Substitutions in a minibinder against a PDEase domain

The target was a PDEase domain-containing protein from Bilateria.

Target sequence: MSKHMNLLADLKTMVETKKVAGSGMVLLDNYTERIQVLQNMVHCADLSNPTKPLNIYKQWVDLIMEEFFQQGDKERSQGMDISPMCDRHTATIEKSQVGFIDYIVHPLWETWGDLVHPDAQDILDTLEENRDWYQNMIPISPSSSRQNVSEDSGKEPIKFQVTLEEPEEGEDYEEEEETL

Starting binder sequence: EIRELIELLASADDDDLRDVFFEVFERLADSGDPGTFSKFAEAVEEFLKNGDLPEHSRDRLEALLFILQYFQRHQ

Predicted complex (target, then binder):
Amino acid sequence: MSKHMNLLADLKTMVETKKVAGSGMVLLDNYTERIQVLQNMVHCADLSNPTKPLNIYKQWVDLIMEEFFQQGDKERSQGMDISPMCDRHTATIEKSQVGFIDYIVHPLWETWGDLVHPDAQDILDTLEENRDWYQNMIPISPSSSRQNVSEDSGKEPIKFQVTLEEPEEGEDYEEEEETL
Amino acid sequence: EIRELIELLASADDDDLRDVFFEVFERLADSGDPGTFSKFAEAVEEFLKNGDLPEHSRDRLEALLFILQYFQRHQ
């Protein structure tokens, strides 16, 4: 984290220098700026998995979460309390990825994109699409319906998919995932 | 102190949350203690274990903990 915050601060300073100079690019004739650019190129590469095609990004998420789950499995086998995020049965993977993108990956890549604009725009677009995919995979909050029964409470109504027009009512039952 | 930062993150409005995350991370990075983020991660874990939290506050702190654990394991 400290290294990430320091590298991002350096990158933001270079972007501000570009804005003040009114040029399309920072001149890299300064040794310190060359080192900072190279360090941030490596750092962007280290944080590039959420910018990959979704199927590749999902495979990476599965591998990372398996590391956490192996820790939780070991803790369970030792009779310990399972650490948060390490229980394969209760983990909130989708919310964790949205947070990882929103607070770490997107701020870095957005700042890099400002330095090299427009060369990173396709990468940023893919990152934002992947973020939205994980956001849409988060289970719907029960507080909007407050029932875990299949809404037989006089029968629903219905949402904008009524098929709900309903009707059907009988509508057509799709899953309502109130898990966890 | 560390507990107060955790409570700030847990109670922040959604509209402010991104700025609050950045401010907390910046304060921790500026502390000069190389173990600061490890201590913060341990405090977040303890807070999650002991807290009776609203679901949205728990979700934030779990997302935060993923970030902290990821950097510990991969940096």

All structures and binding effects described here were predicted by computation, not measured in a laboratory.

Applied to the starting design, F to P at position 25 was predicted to strongly disfavor binding. In the binder's second helix, F25 had rested against target M1 and M5; with proline, no reliable complex emerged. Proline lacks a backbone amide hydrogen and probably disrupted the helix.

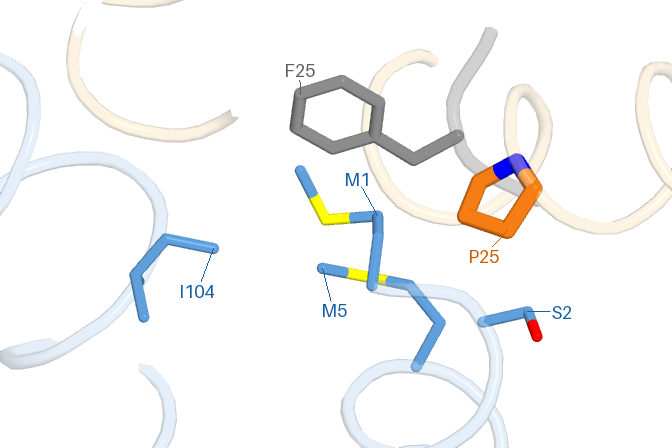
F to P at position 25 near target M1, S2, M5 and I104, with the old side chain gray, the new one orange and target residues blue. In every panel, a dashed line is a polar contact in that particular model; some don't hold up in repeat predictions, and the text doesn't count them.

Relative to the starting design, F to M at position 25 strengthened the predicted association. Methionine kept the contacts with target M1 and M5, while binder F21 gained target M1 and binder R18 left target Y103. A flexible nonpolar chain may have fitted better than a rigid ring. This mutant became the working design.

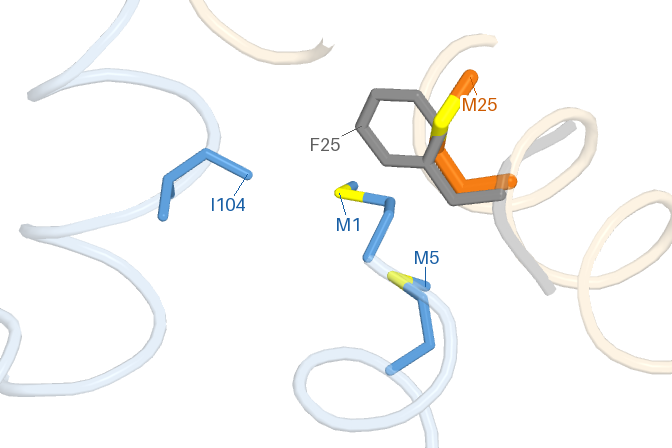
F to M at position 25, beside target M1, M5 and I104.

With K to R at position 39 and Q to R at position 69, computed affinity fell. Position 39 made no lasting target contact either way. Binder R69 stayed against target F68 and added a hydrogen bond to the target's P84 backbone, while binder E62 gained one to target T92. These gains did not explain the decline, and both substitutions were dropped.

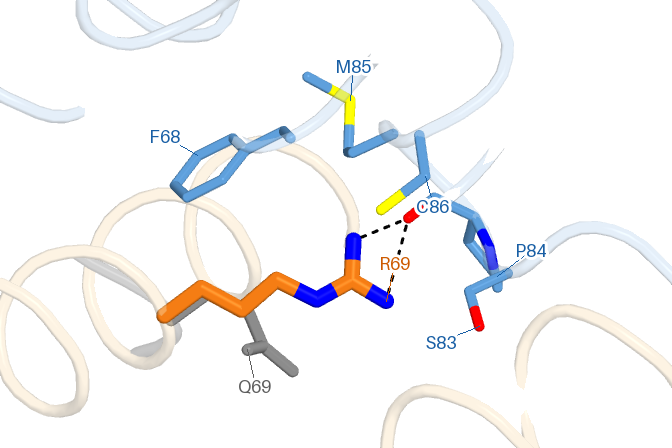
Q to R at position 69, near target F68, P84 and M85.

When the binder carried L to I at position 65, its predicted affinity dropped. This fourth-helix position now touched target M85 as well as P84, but binder A29 lost target M5. Isoleucine branches close to the backbone and may have suited the helix less well. Leucine stayed.

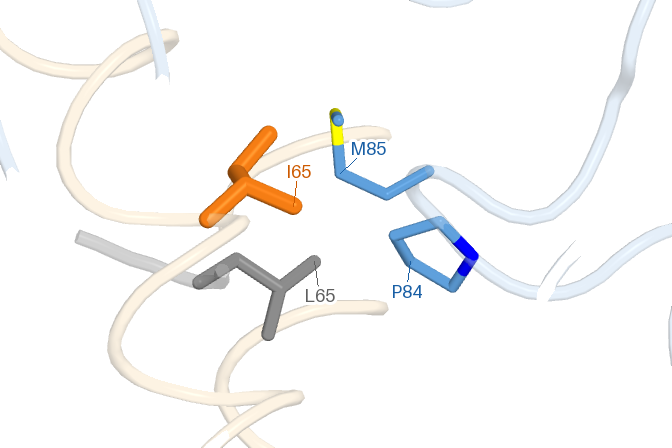
L to I at position 65, beside target P84 and M85.

Together, A to M at position 41 and A to I at position 63 left the modelled hold tighter than the working design's. Binder A63 had only grazed target K95, S96 and G99, whereas I63 settled against target K95, G99 and Y103, plausibly filling spare space. Position 41 stayed off the interface but could have helped indirectly. Both were carried forward.

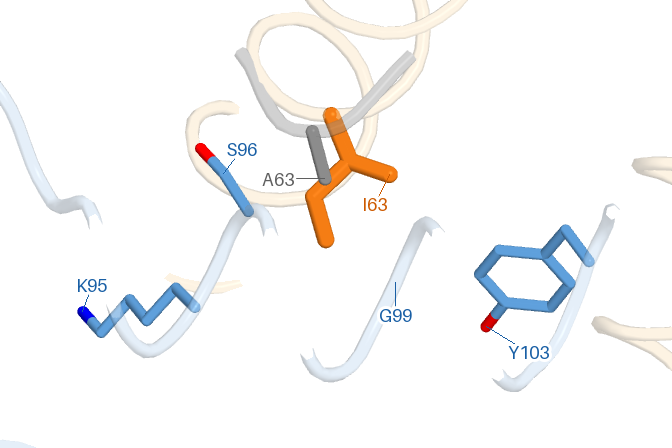
A to I at position 63, near target K95, S96, G99 and Y103.

Put simply, F to Y at position 22 with Q to V at position 69 was predicted to make the binder stick less tightly. Binder Y22 formed hydrogen bonds to target H4 and the target's Y103 backbone. However, valine could not keep the bond that Q69 by then made to the target's P84 backbone, and binder H74 lost its bond to target E67. The losses may have outweighed the gains, and neither substitution was kept.

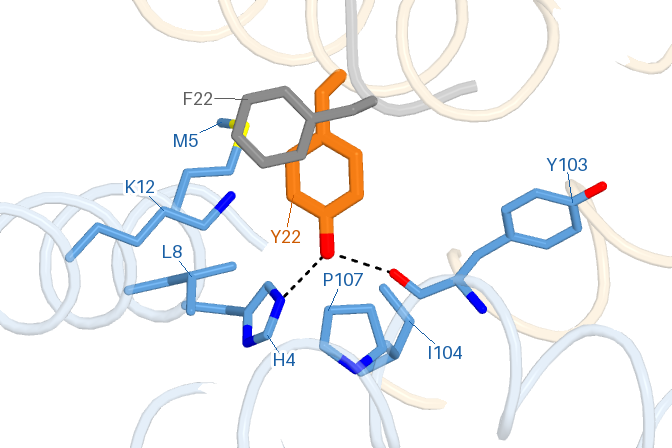
F to Y at position 22, near target H4, M5, L8 and Y103.

Applied to the working design, I to K at position 67 with R to E at position 73 strongly disfavored predicted binding. Binder I67 had touched target I104, while binder R73 had lain against target F68 and hydrogen-bonded to target Q71. The mutant could not be placed reliably and was discarded. Burying a lysine or losing the arginine's contacts could each have been responsible.

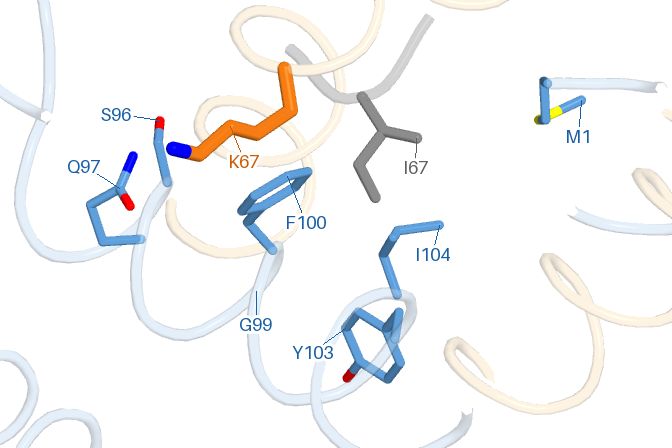
I to K at position 67, overlaid on the earlier design's pose near target F100, Y103 and I104.

Relative to the working design, I to V at position 63 hardly altered the predicted association. Valine still reached target K95 and G99 but not Y103, suggesting that this last contact was dispensable here. Isoleucine stayed.

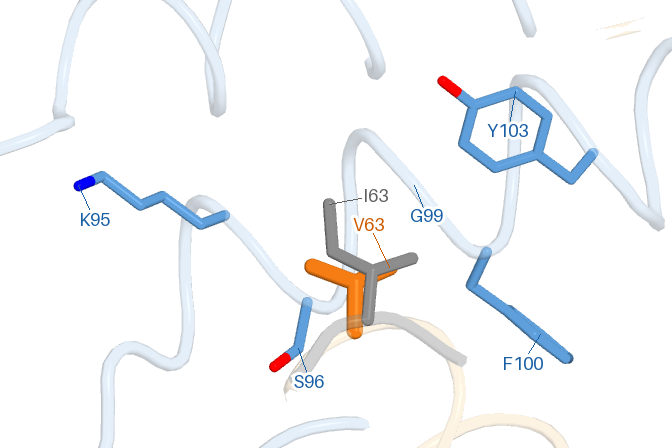
I to V at position 63, beside target K95, G99 and Y103.

The binder was next modified through D to P at position 14, and its computed affinity rose. Neither residue engaged the target, but binder E26 gained target M5 and binder A29 formed a backbone hydrogen bond to target S2. Proline is often well tolerated where a helix begins and may have steadied the second helix there. It joined the working design.

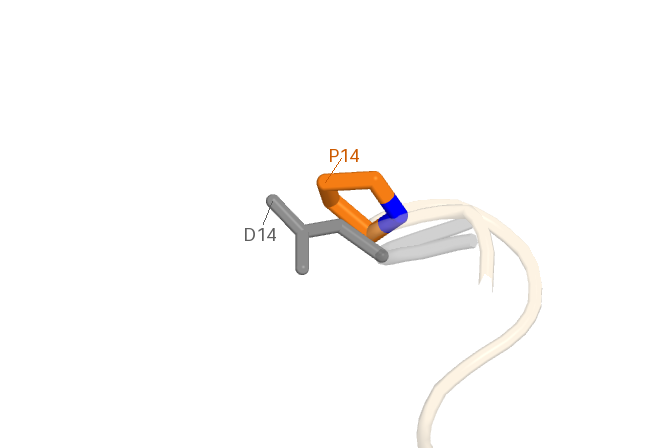
D to P at position 14, with no target residue close enough to draw.

With E to R at position 55, expected affinity fell sharply. Binder E55 had formed a salt bridge with target K95 and a hydrogen bond with target S141. Arginine kept neither, and the binder shifted on the target, plausibly because attraction to the lysine had become repulsion. Glutamate was retained.

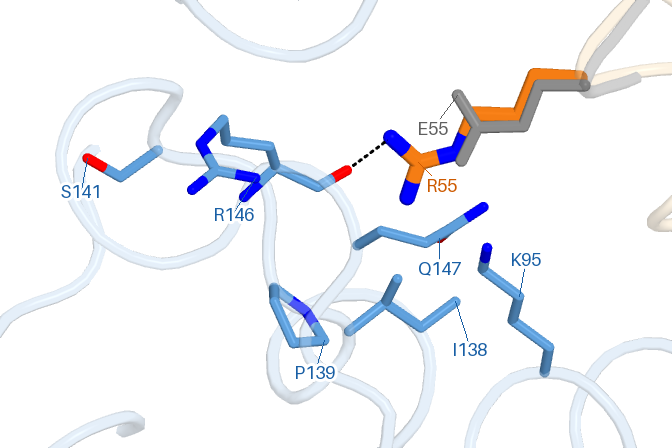
E to R at position 55, near target K95, S141 and R146.

The substitution E to D at position 45 left the modelled hold about as it was. Both acids touched target P84 from the third helix, so the extra length seemed unimportant. The working design was unchanged.

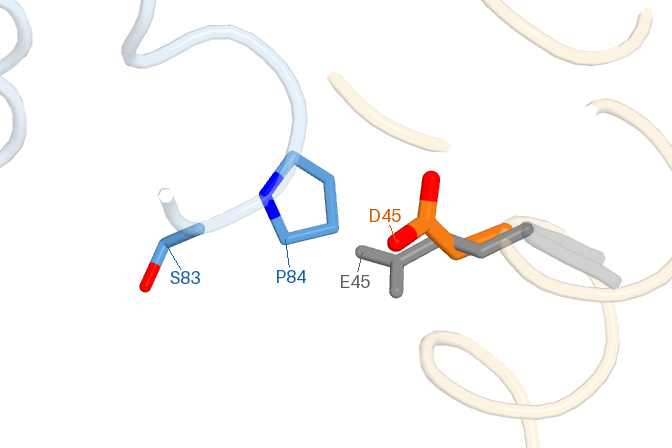
E to D at position 45, beside target S83 and P84.

Combining V to M at position 44 with E to I at position 62 was predicted to make the binder stick less tightly. Binder E62 had only brushed target M85 and T92, and isoleucine met M85 more fully. Position 44 stayed out of contact, while binder E26 lost target M5. The contacts offered no clear cause, and the pair was set aside.

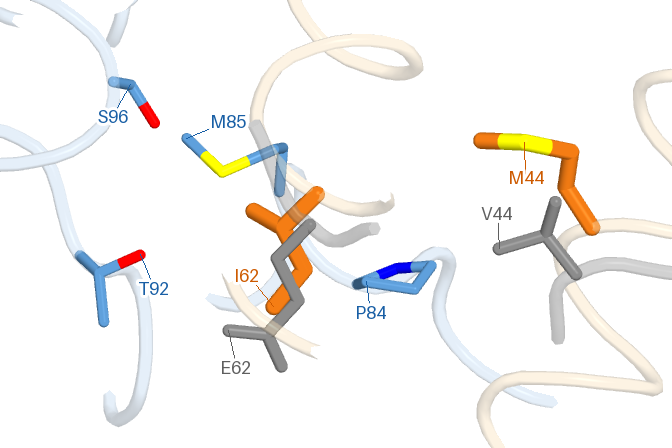
E to I at position 62 and V to M at position 44, with target P84, M85, T92 and S96.

Applied to the working design, F to Y at position 22 with Q to R at position 69 disfavored predicted binding. Position 22 traded target L8 and P107 for M5 and Y103, with hydrogen bonds to target H4 and the Y103 backbone. Binder R69 preserved glutamine's contacts, but binder E26 lost target M5 and binder A29 lost its bond to target S2. Again, new hydrogen bonds did not ensure improvement, and neither substitution was adopted.

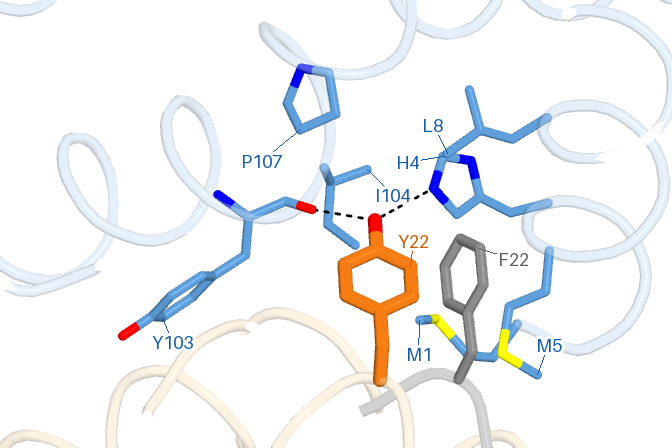
F to Y at position 22, among target H4, M5, L8, Y103 and P107.

Relative to the working design, E to R at position 42 did not appreciably alter the computed association. Neither side chain made lasting contact with the target, which probably explained why this charge reversal was tolerated. It was not carried forward.

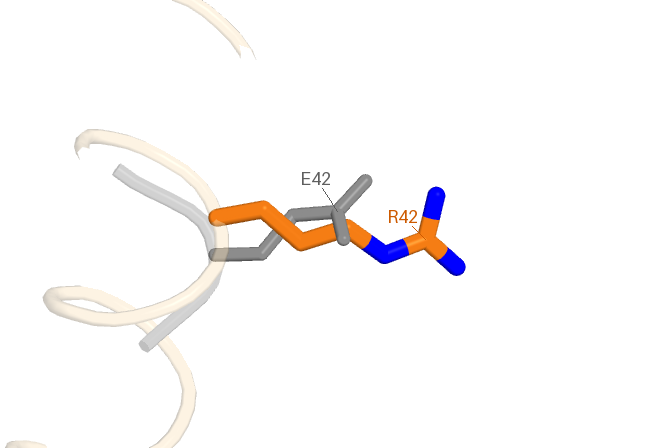
E to R at position 42, with no target residue near enough to show.

With L to Y at position 28 and Y to F at position 70, predicted affinity fell steeply. Binder position 28 lost target M1, and nearby binder M25 and E26 lost target M5. Binder F70, lacking the hydroxyl, kept target L47, W60 and F100 but lost I64. Either substitution could have loosened the nonpolar packing, and both were dropped.

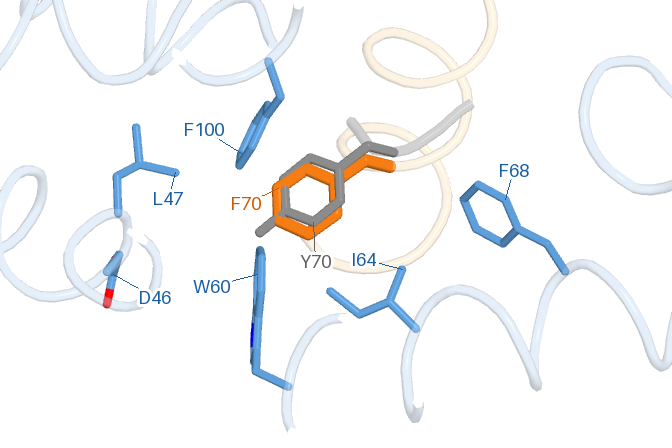
Y to F at position 70, among target L47, W60, I64 and F100.

When the binder carried F to I at position 21 and E to G at position 26, its expected affinity was far lower. Binder I21 still touched target Y103, but G26 scarcely reached target M5, and binder L28 and L68 lost target M1. Glycine may have destabilized the helix, or the aromatic ring may have been needed. Neither substitution was kept.

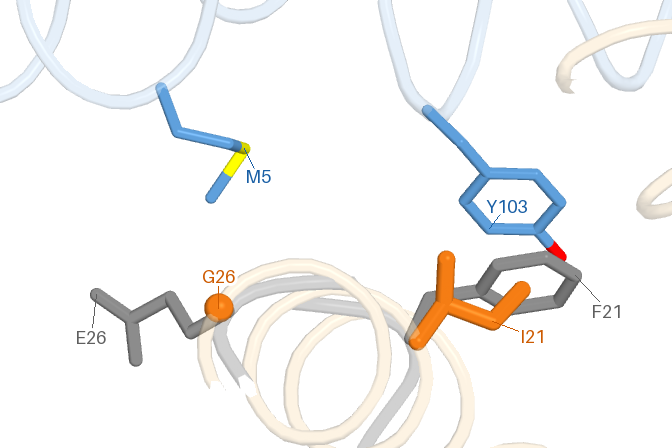
F to I at position 21 and E to G at position 26, with target M5 and Y103.

The substitution F to K at position 21 left the modelled hold much looser. Binder F21 had leaned on target Y103, and the mutant yielded no dependable bound arrangement. A charged chain was presumably a poor partner for that aromatic surface. Phenylalanine stayed.

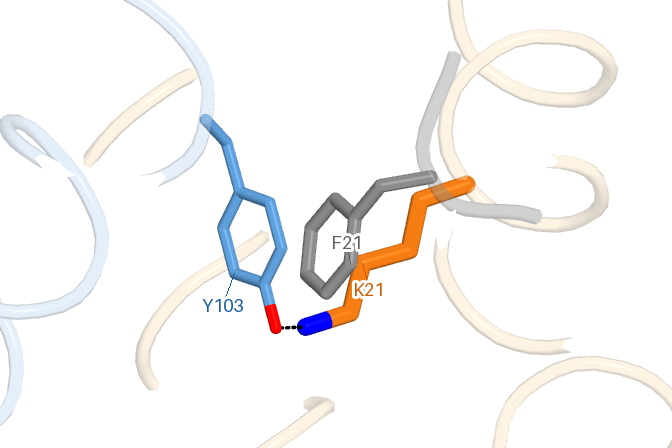
F to K at position 21, beside target Y103.

On its own, F to Y at position 22 was predicted to make the binder stick much as before, and it was not kept. Tyrosine retained target L8 and exchanged target P107 for M5. This pointed to position 69 as the likelier liability in the earlier pairs, although tyrosine had made different contacts there.

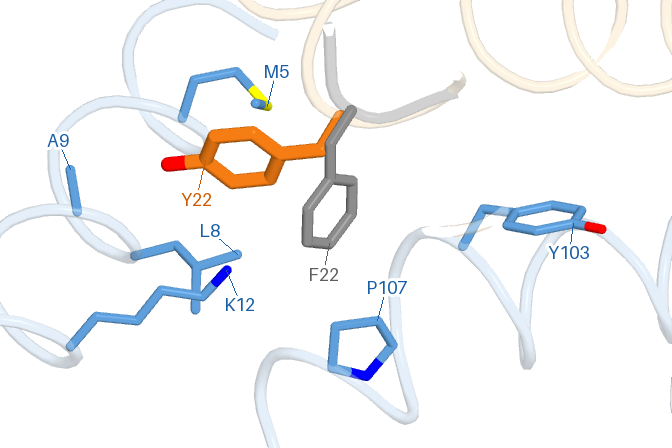
F to Y at position 22, near target M5, L8 and P107.

The best design overall carried D to P at position 14, F to M at position 25, A to M at position 41 and A to I at position 63. It was predicted to bind far better than the starting design, with a confidently modelled interface.

Final binder sequence: EIRELIELLASADPDDLRDVFFEVMERLADSGDPGTFSKFMEAVEEFLKNGDLPEHSRDRLEILLFILQYFQRHQ

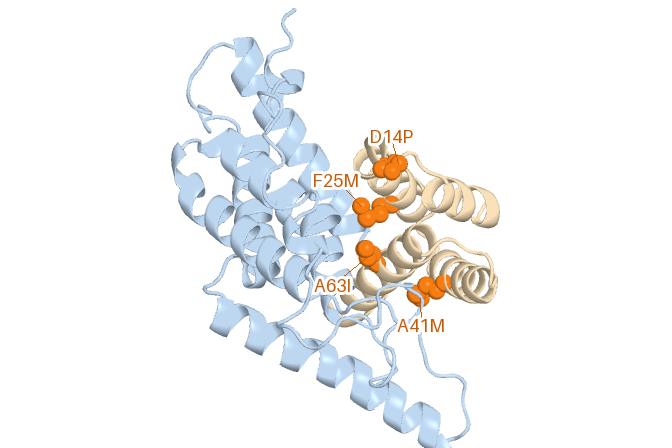
The final complex, with the target pale blue, the binder pale orange and side chains that differ from the start as orange spheres.

The predictions favored a largely nonpolar interface carried by the binder's second and fourth helices. In the second, they favored phenylalanine at 21 against target Y103, methionine at 25 against target M1, M5 and I104, either phenylalanine or tyrosine at 22, and proline at 14, outside the interface. In the fourth, they favored an acid at 55 facing target K95, isoleucine or valine at 63 over target G99 (tested only alongside binder M41), and leucine at 65 against target P84.

Less directly, paired substitutions supported keeping the binder's nonpolar L28 and I67, its aromatic Y70, and its hydrogen-bonding Q69 and R73. The predictions disfavored proline at 25, positive charge at 21 or 55, and isoleucine at 65, and they did not reliably reward additional contacts or hydrogen bonds.